# A minibinder for DNA polymerase III subunit chi

A tryptophan on a helix marks this site on the chi subunit of gammaproteobacterial DNA polymerase III. A 64-residue minibinder approaches it with two helices and an N-terminal loop. All structures and binding outcomes here are computed, not measured.

Target: MTQIDFYTLADEQEAARLDFACRLIETIWRKGHQLYVFVDDDVAVAHLDELLWAFRADSFVPHARLDSQVQAPIHVGCDEAGGTHHDVLVNLAAQIPACFSRFERVTEIITADEQVLQNKREAWRFYRQRGYPLKHHDMRR

Starting binder: MRRFSKEGNEEIGQRFAAKLLELYYKTGDEELNVEQKNIFFDGDKNGYSPEEALALLEEALAEV

The tryptophan is target W53. Each variant is made from the template, the best design so far, and its changes are carried forward only if it becomes the new template. Residues belong to the binder unless labelled as the target's.

## E30A+F41K

On helix 2, E30 forms a salt bridge with target R30 and a hydrogen bond to the target F60 backbone, while F41 rests against target E50 and W53. Here E30A+F41K sharply lowers predicted binding. No reliable pose emerges, and losing either the carboxylate or the ring could be responsible.

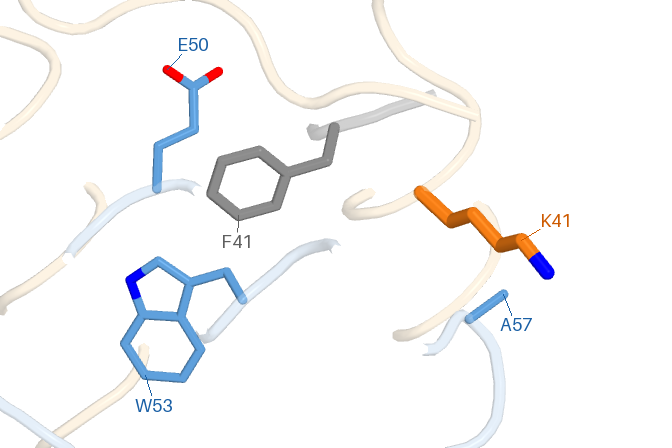
F41K overlaid on the template's pose, with the old side chain gray, the new one orange, and target E50, W53 and A57 blue. Each close-up shows one of several predicted models, with close polar atoms joined by dashes; the discussion ignores those that don't recur across predictions.

## Q14N+L21Q+N33V

On helix 1, Q14 touches target R65 and L21 meets target W53 and P62. On helix 2, N33 lies against target F60. Introduce Q14N+L21Q+N33V and predicted binding declines steeply. The binder's placement becomes uncertain, perhaps partly because polar glutamine suits leucine's nonpolar surroundings poorly.

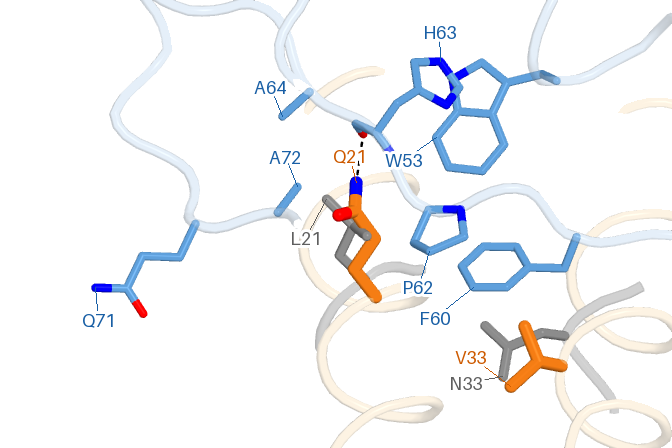
L21Q+N33V with target W53, F60 and P62.

## R2G+F4W+Y24M

In the loop, R2 grazes target E50, and F4 contacts target D49, E50 and W53. On helix 1, Y24 covers target F60 and P62. Modelled binding by this variant trails the template's by far. Without a dependable pose, added flexibility, a larger ring and a lost ring all remain possible causes.

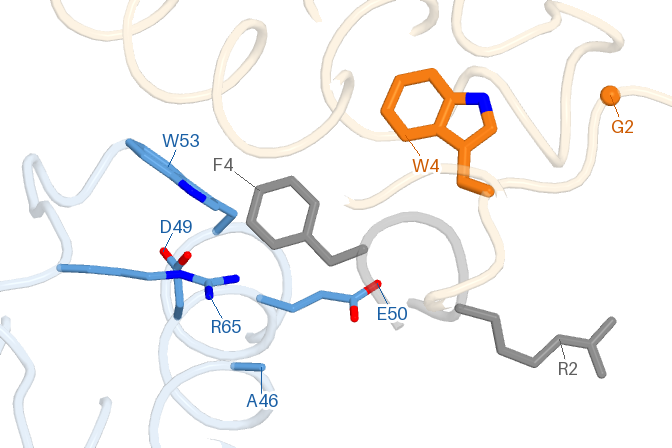
R2G+F4W overlaid on the template's pose, with target D49, E50 and W53.

## Q14E

Q14 leans on target R65, the salt-bridge partner of binder E10. Against the template, Q14E loses on predicted binding. E14 now pairs with that arginine while E10 lets go, so the new charge apparently just displaces an existing bridge.

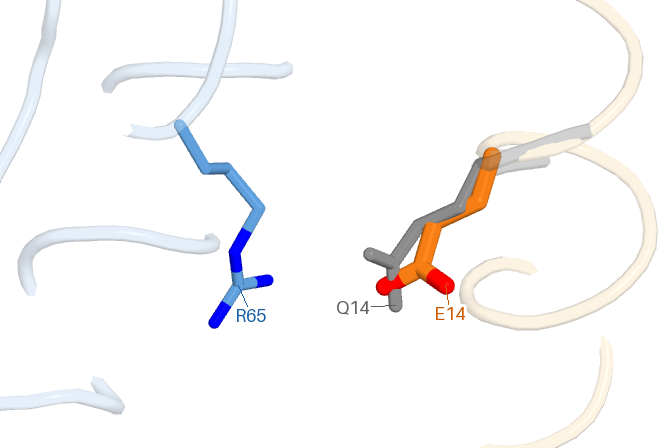
Q14E beside target R65.

## S5N+L21M+N33Y

Loop residue S5 brushes target E50, L21 contacts target W53 and P62, and N33 meets target F60. Predicted affinity for this variant goes down. M21 reaches target P62, V70 and A72, and Y33 touches target W53, F60 and P62. However, N5 has no lasting partner, and the loop loses its backbone hydrogen bonds to target E50, which may outweigh the added packing.

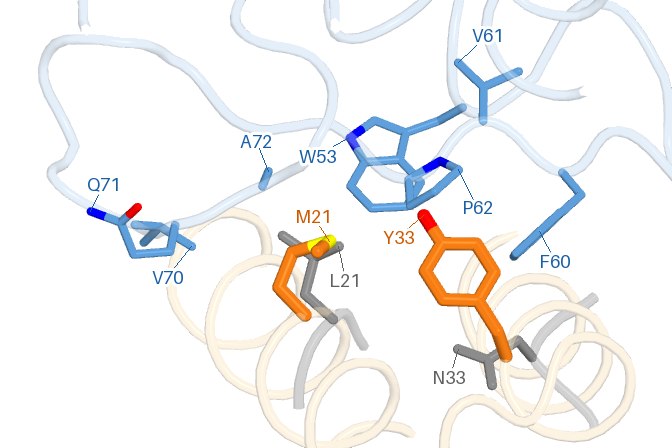
L21M+N33Y with target W53, F60, P62, V70 and A72.

## L20G+L21I+E30D

On helix 1, L20 lies against target W53 and F60, and L21 against target W53 and P62. E30 pairs with target R30. Here the changes greatly lower expected binding, leaving no well-defined pose. Glycine removes hydrophobic surface and may weaken the helix, while the shorter aspartate may struggle to reach the arginine.

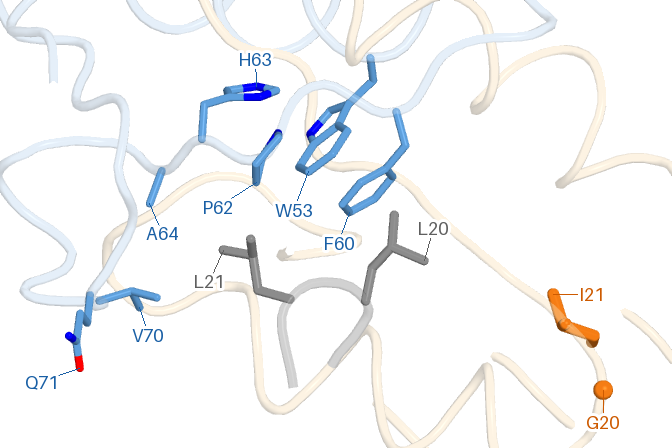
L20G+L21I overlaid on the template's pose, with target W53, F60 and P62.

## K37Q

From helix 2, K37 lies along target W53 and hydrogen-bonds to the backbone of target W53, R56 and S59. Introduce K37Q and the result is a large predicted decline, with no convincing complex. Lysine's ammonium group can serve several carbonyls at once, which shorter, neutral glutamine probably cannot match.

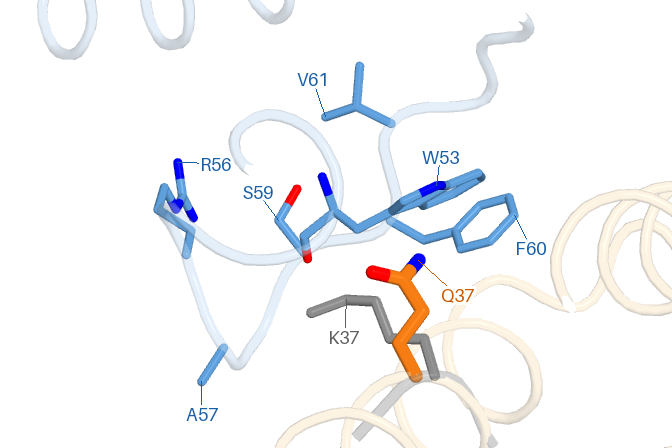
K37Q overlaid on the template's pose, with target W53, R56 and S59.

## M1Y+F4Y

M1 touches target A54, and F4 sits against target D49, E50 and W53. Computed binding by this variant surpasses the template's, making it the new template. Y1 only skims target E50. Y4 keeps the backbone bond to target E50, contacts both acids and adds a hydrogen bond to target D49. Its hydroxyl is a plausible contributor, though neither change is tested alone.

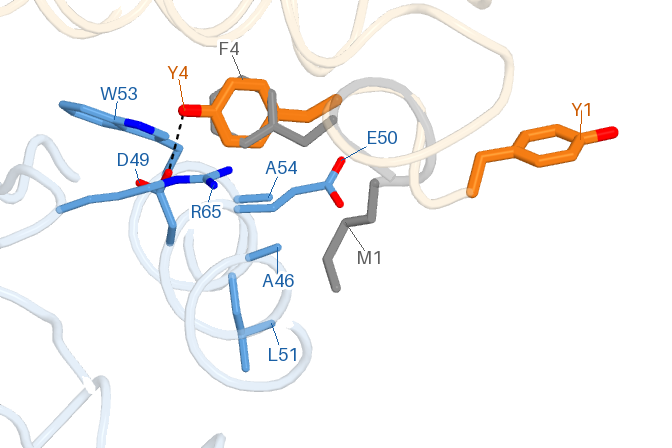
M1Y+F4Y with target D49, E50, W53 and A54.

## A17K

The methyl group of A17, on helix 1, touches target W53. Against the template, A17K loses heavily on predicted binding. No trustworthy pose results; a long, charged side chain may not fit among this template's neighboring residues.

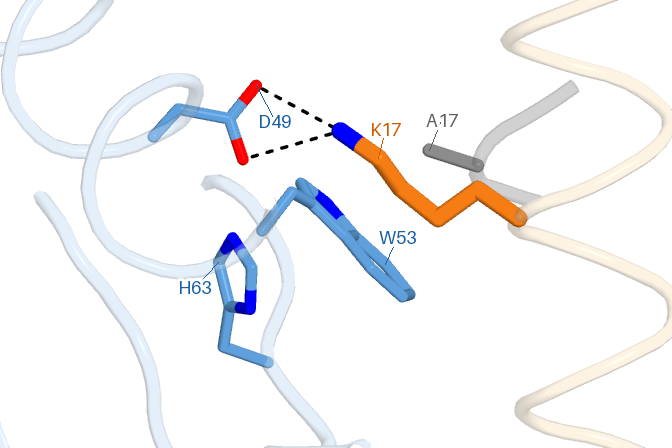
A17K with target D49, W53 and H63.

## E30K

E30 makes its salt bridge to target R30. Predicted affinity for the E30K variant goes far down. The pose is unresolved, but reversing the charge presumably turns attraction into repulsion.

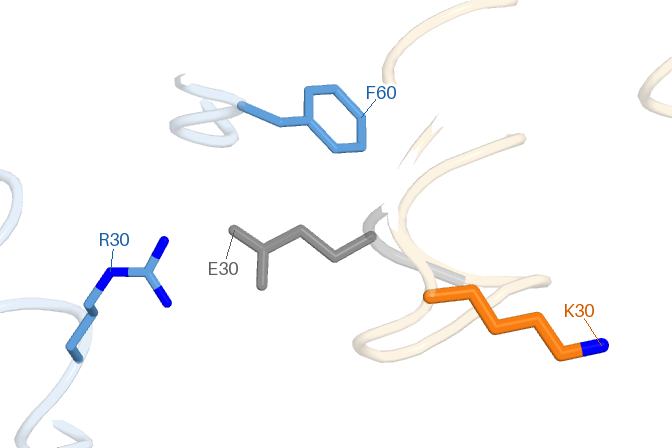
E30K with target R30 and F60.

## Y1M+F41A

Y1 lightly touches target E50, while F41 covers target E50 and W53. Here Y1M+F41A lowers modelled binding severely. Neither new residue holds a contact, and the loop's backbone bonds to target E50 disappear. Alanine probably leaves the tryptophan less covered, and small gains at Y25 and E30 seem not to compensate.

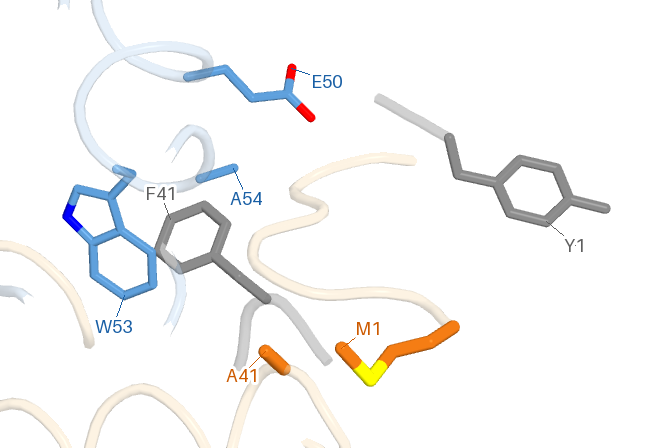
Y1M+F41A with target E50, W53 and A54.

## Q14W+N33W

Q14 contacts target R65, and N33 contacts target F60. Introduce tryptophan at both positions and expected binding falls sharply. W33 spreads across target W53, F60, V61 and P62, but W14 finds no stable partner. The binder shifts, losing the E10 salt bridge and the loop's backbone bonds, which suggests that the added bulk dislodges it.

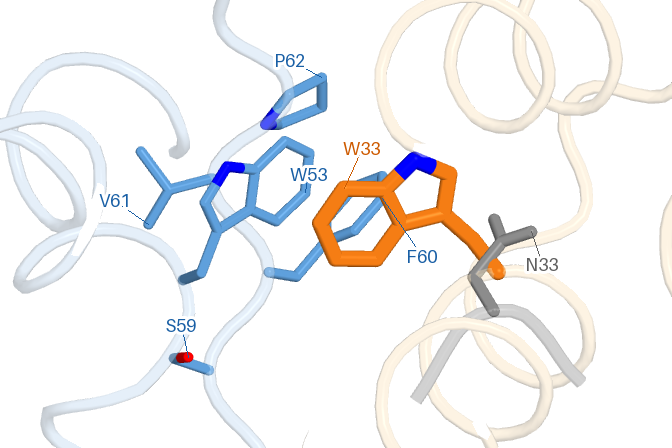
N33W with target W53, F60, V61 and P62.

## L20G+Y25W

L20 spans target W53 and F60, and Y25, further along helix 1, meets target Q71. Predicted binding by this variant falls far behind the template's, with no settled pose. This echoes the earlier loss involving L20G, although the larger ring at position 25 may contribute.

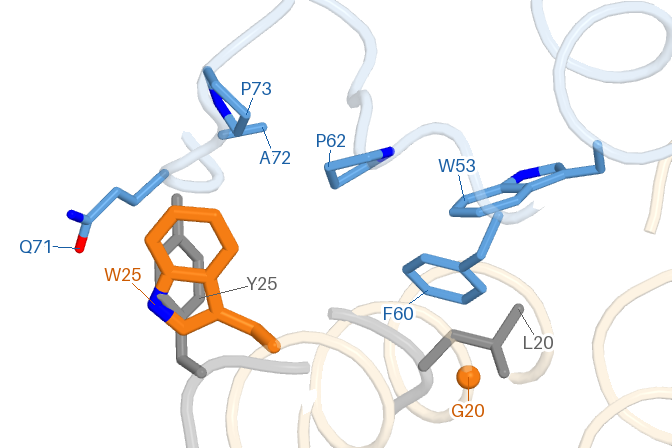
L20G+Y25W overlaid on the template's pose, with target W53, F60 and Q71.

## R3S+L20I

R3 bonds through its backbone to target E50, and L20 touches target W53 and F60. Against the template, R3S+L20I is predicted to lose by a wide margin. No clear pose shows why. Isoleucine's branching may fit the rings poorly, or serine may alter the loop.

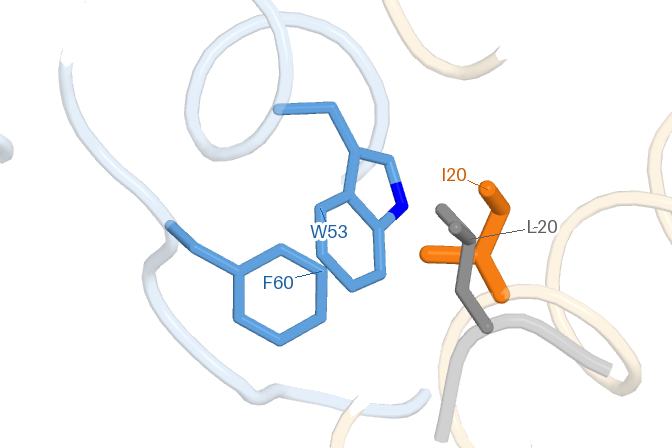
L20I overlaid on the template's pose, with target W53 and F60.

## Y4M+L21S+E30Y

Y4 hydrogen-bonds to target D49, L21 contacts target P62, H63 and A72 in this template, and E30 pairs with target R30. Predicted affinity plunges, and the binder cannot be placed reliably. Removing a hydroxyl, a hydrophobic contact and a charge together offers several likely causes.

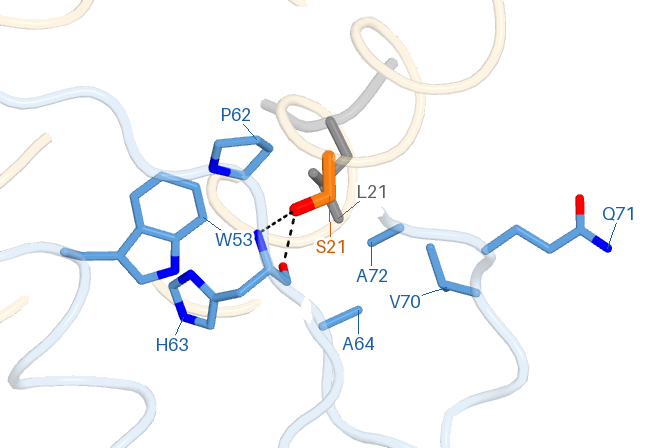
L21S with target P62, H63 and A72.

## A17K+L21I+F41D

A17 touches target W53, L21 meets target P62, H63 and A72, and F41 lies on target E50 and W53. Here the combination raises predicted binding and becomes the template.

K17 forms a salt bridge with target D49, lies against target W53 and H63, and hydrogen-bonds to that histidine's backbone and side chain. I21 contacts target F60 and A72, while D41 touches target W53 and accepts a hydrogen bond from it. Elsewhere, Q14 trades target R65 for a hydrogen bond to target D49, F16 reaches the tryptophan, and the loop gives up its backbone bonds to target E50.

A17K alone is strongly disfavored in the same template, so context matters. One or both companion changes may let the lysine reach its polar partners.

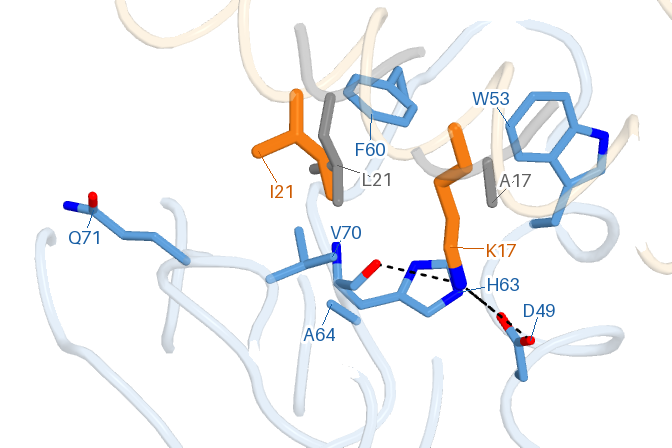
A17K+L21I with target D49, W53, F60 and H63.

## Y1Q+Y4L+Q14E

Y1 has no persistent contact, whereas Y4 and Q14 both hydrogen-bond to target D49. Introduce Y1Q+Y4L+Q14E and computed binding drops steeply. Neither Q1 nor L4 engages the target, and E14 places a negative charge near target D49. The pose moves and K17 loses its bonds to target H63, plausibly through repulsion combined with a loosened loop.

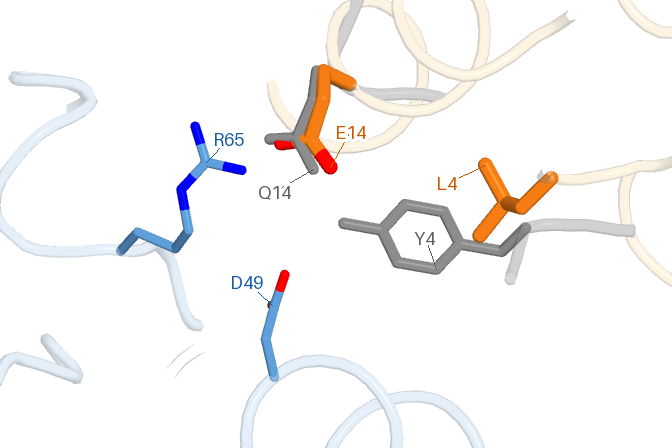
Y4L+Q14E with target D49 and R65, the template overlaid on the new pose.

## N33L

N33 rests against target F60. Predicted binding by the N33L variant surpasses the template's, and the change is kept. L33 touches the same residue, so the gain probably reflects a better chemical match between a nonpolar side chain and the ring. Leucine also favors helices more than asparagine does.

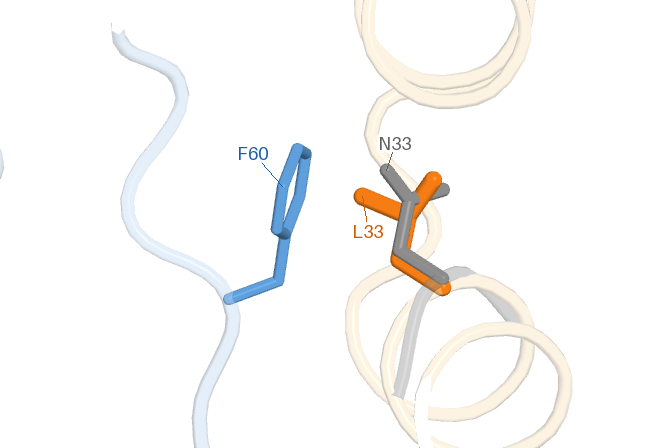
N33L beside target F60.

## What the target asks of a binder

The best design carries M1Y+F4Y+A17K+L21I+N33L+F41D. Its interface is modelled with confidence, and its predicted binding is far better than the starting binder's.

Final binder: YRRYSKEGNEEIGQRFKAKLIELYYKTGDEELLVEQKNIFDDGDKNGYSPEEALALLEEALAEV

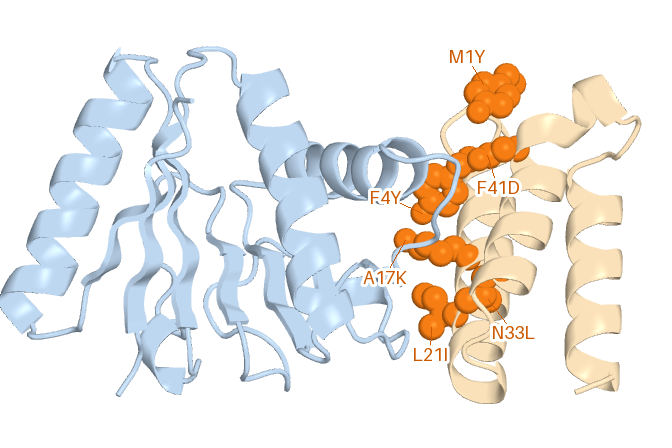
The final complex, with the target pale blue, the binder pale orange and side chains that differ from the start as orange spheres.

The predictions favor aliphatic side chains over target W53 and F60, supplied by L20, I21 and L33, with Y24 and Y25 extending the packing toward target W29 and Q71 through P73. Single changes support leucine at 33, lysine at 37 for the target's backbone carbonyls, and glutamate at 30 opposite target R30.

Around target D49, the favored design offers hydrogen-bond donors: Y4, Q14 and K17. That lysine is favored only in the company of I21 and of D41, which bonds to the target's tryptophan.

The predictions argue against an acid at 14, a positive charge at 30, glutamine at 37 and lysine at 17 on its own. Less directly, since these changes come with others, they discourage glycine or isoleucine at 20, polar residues at 21, large aromatics at 33, and alanine or lysine at 41. Extra contacts appear to be of little use when they displace the polar interactions that position the binder and put none in their place.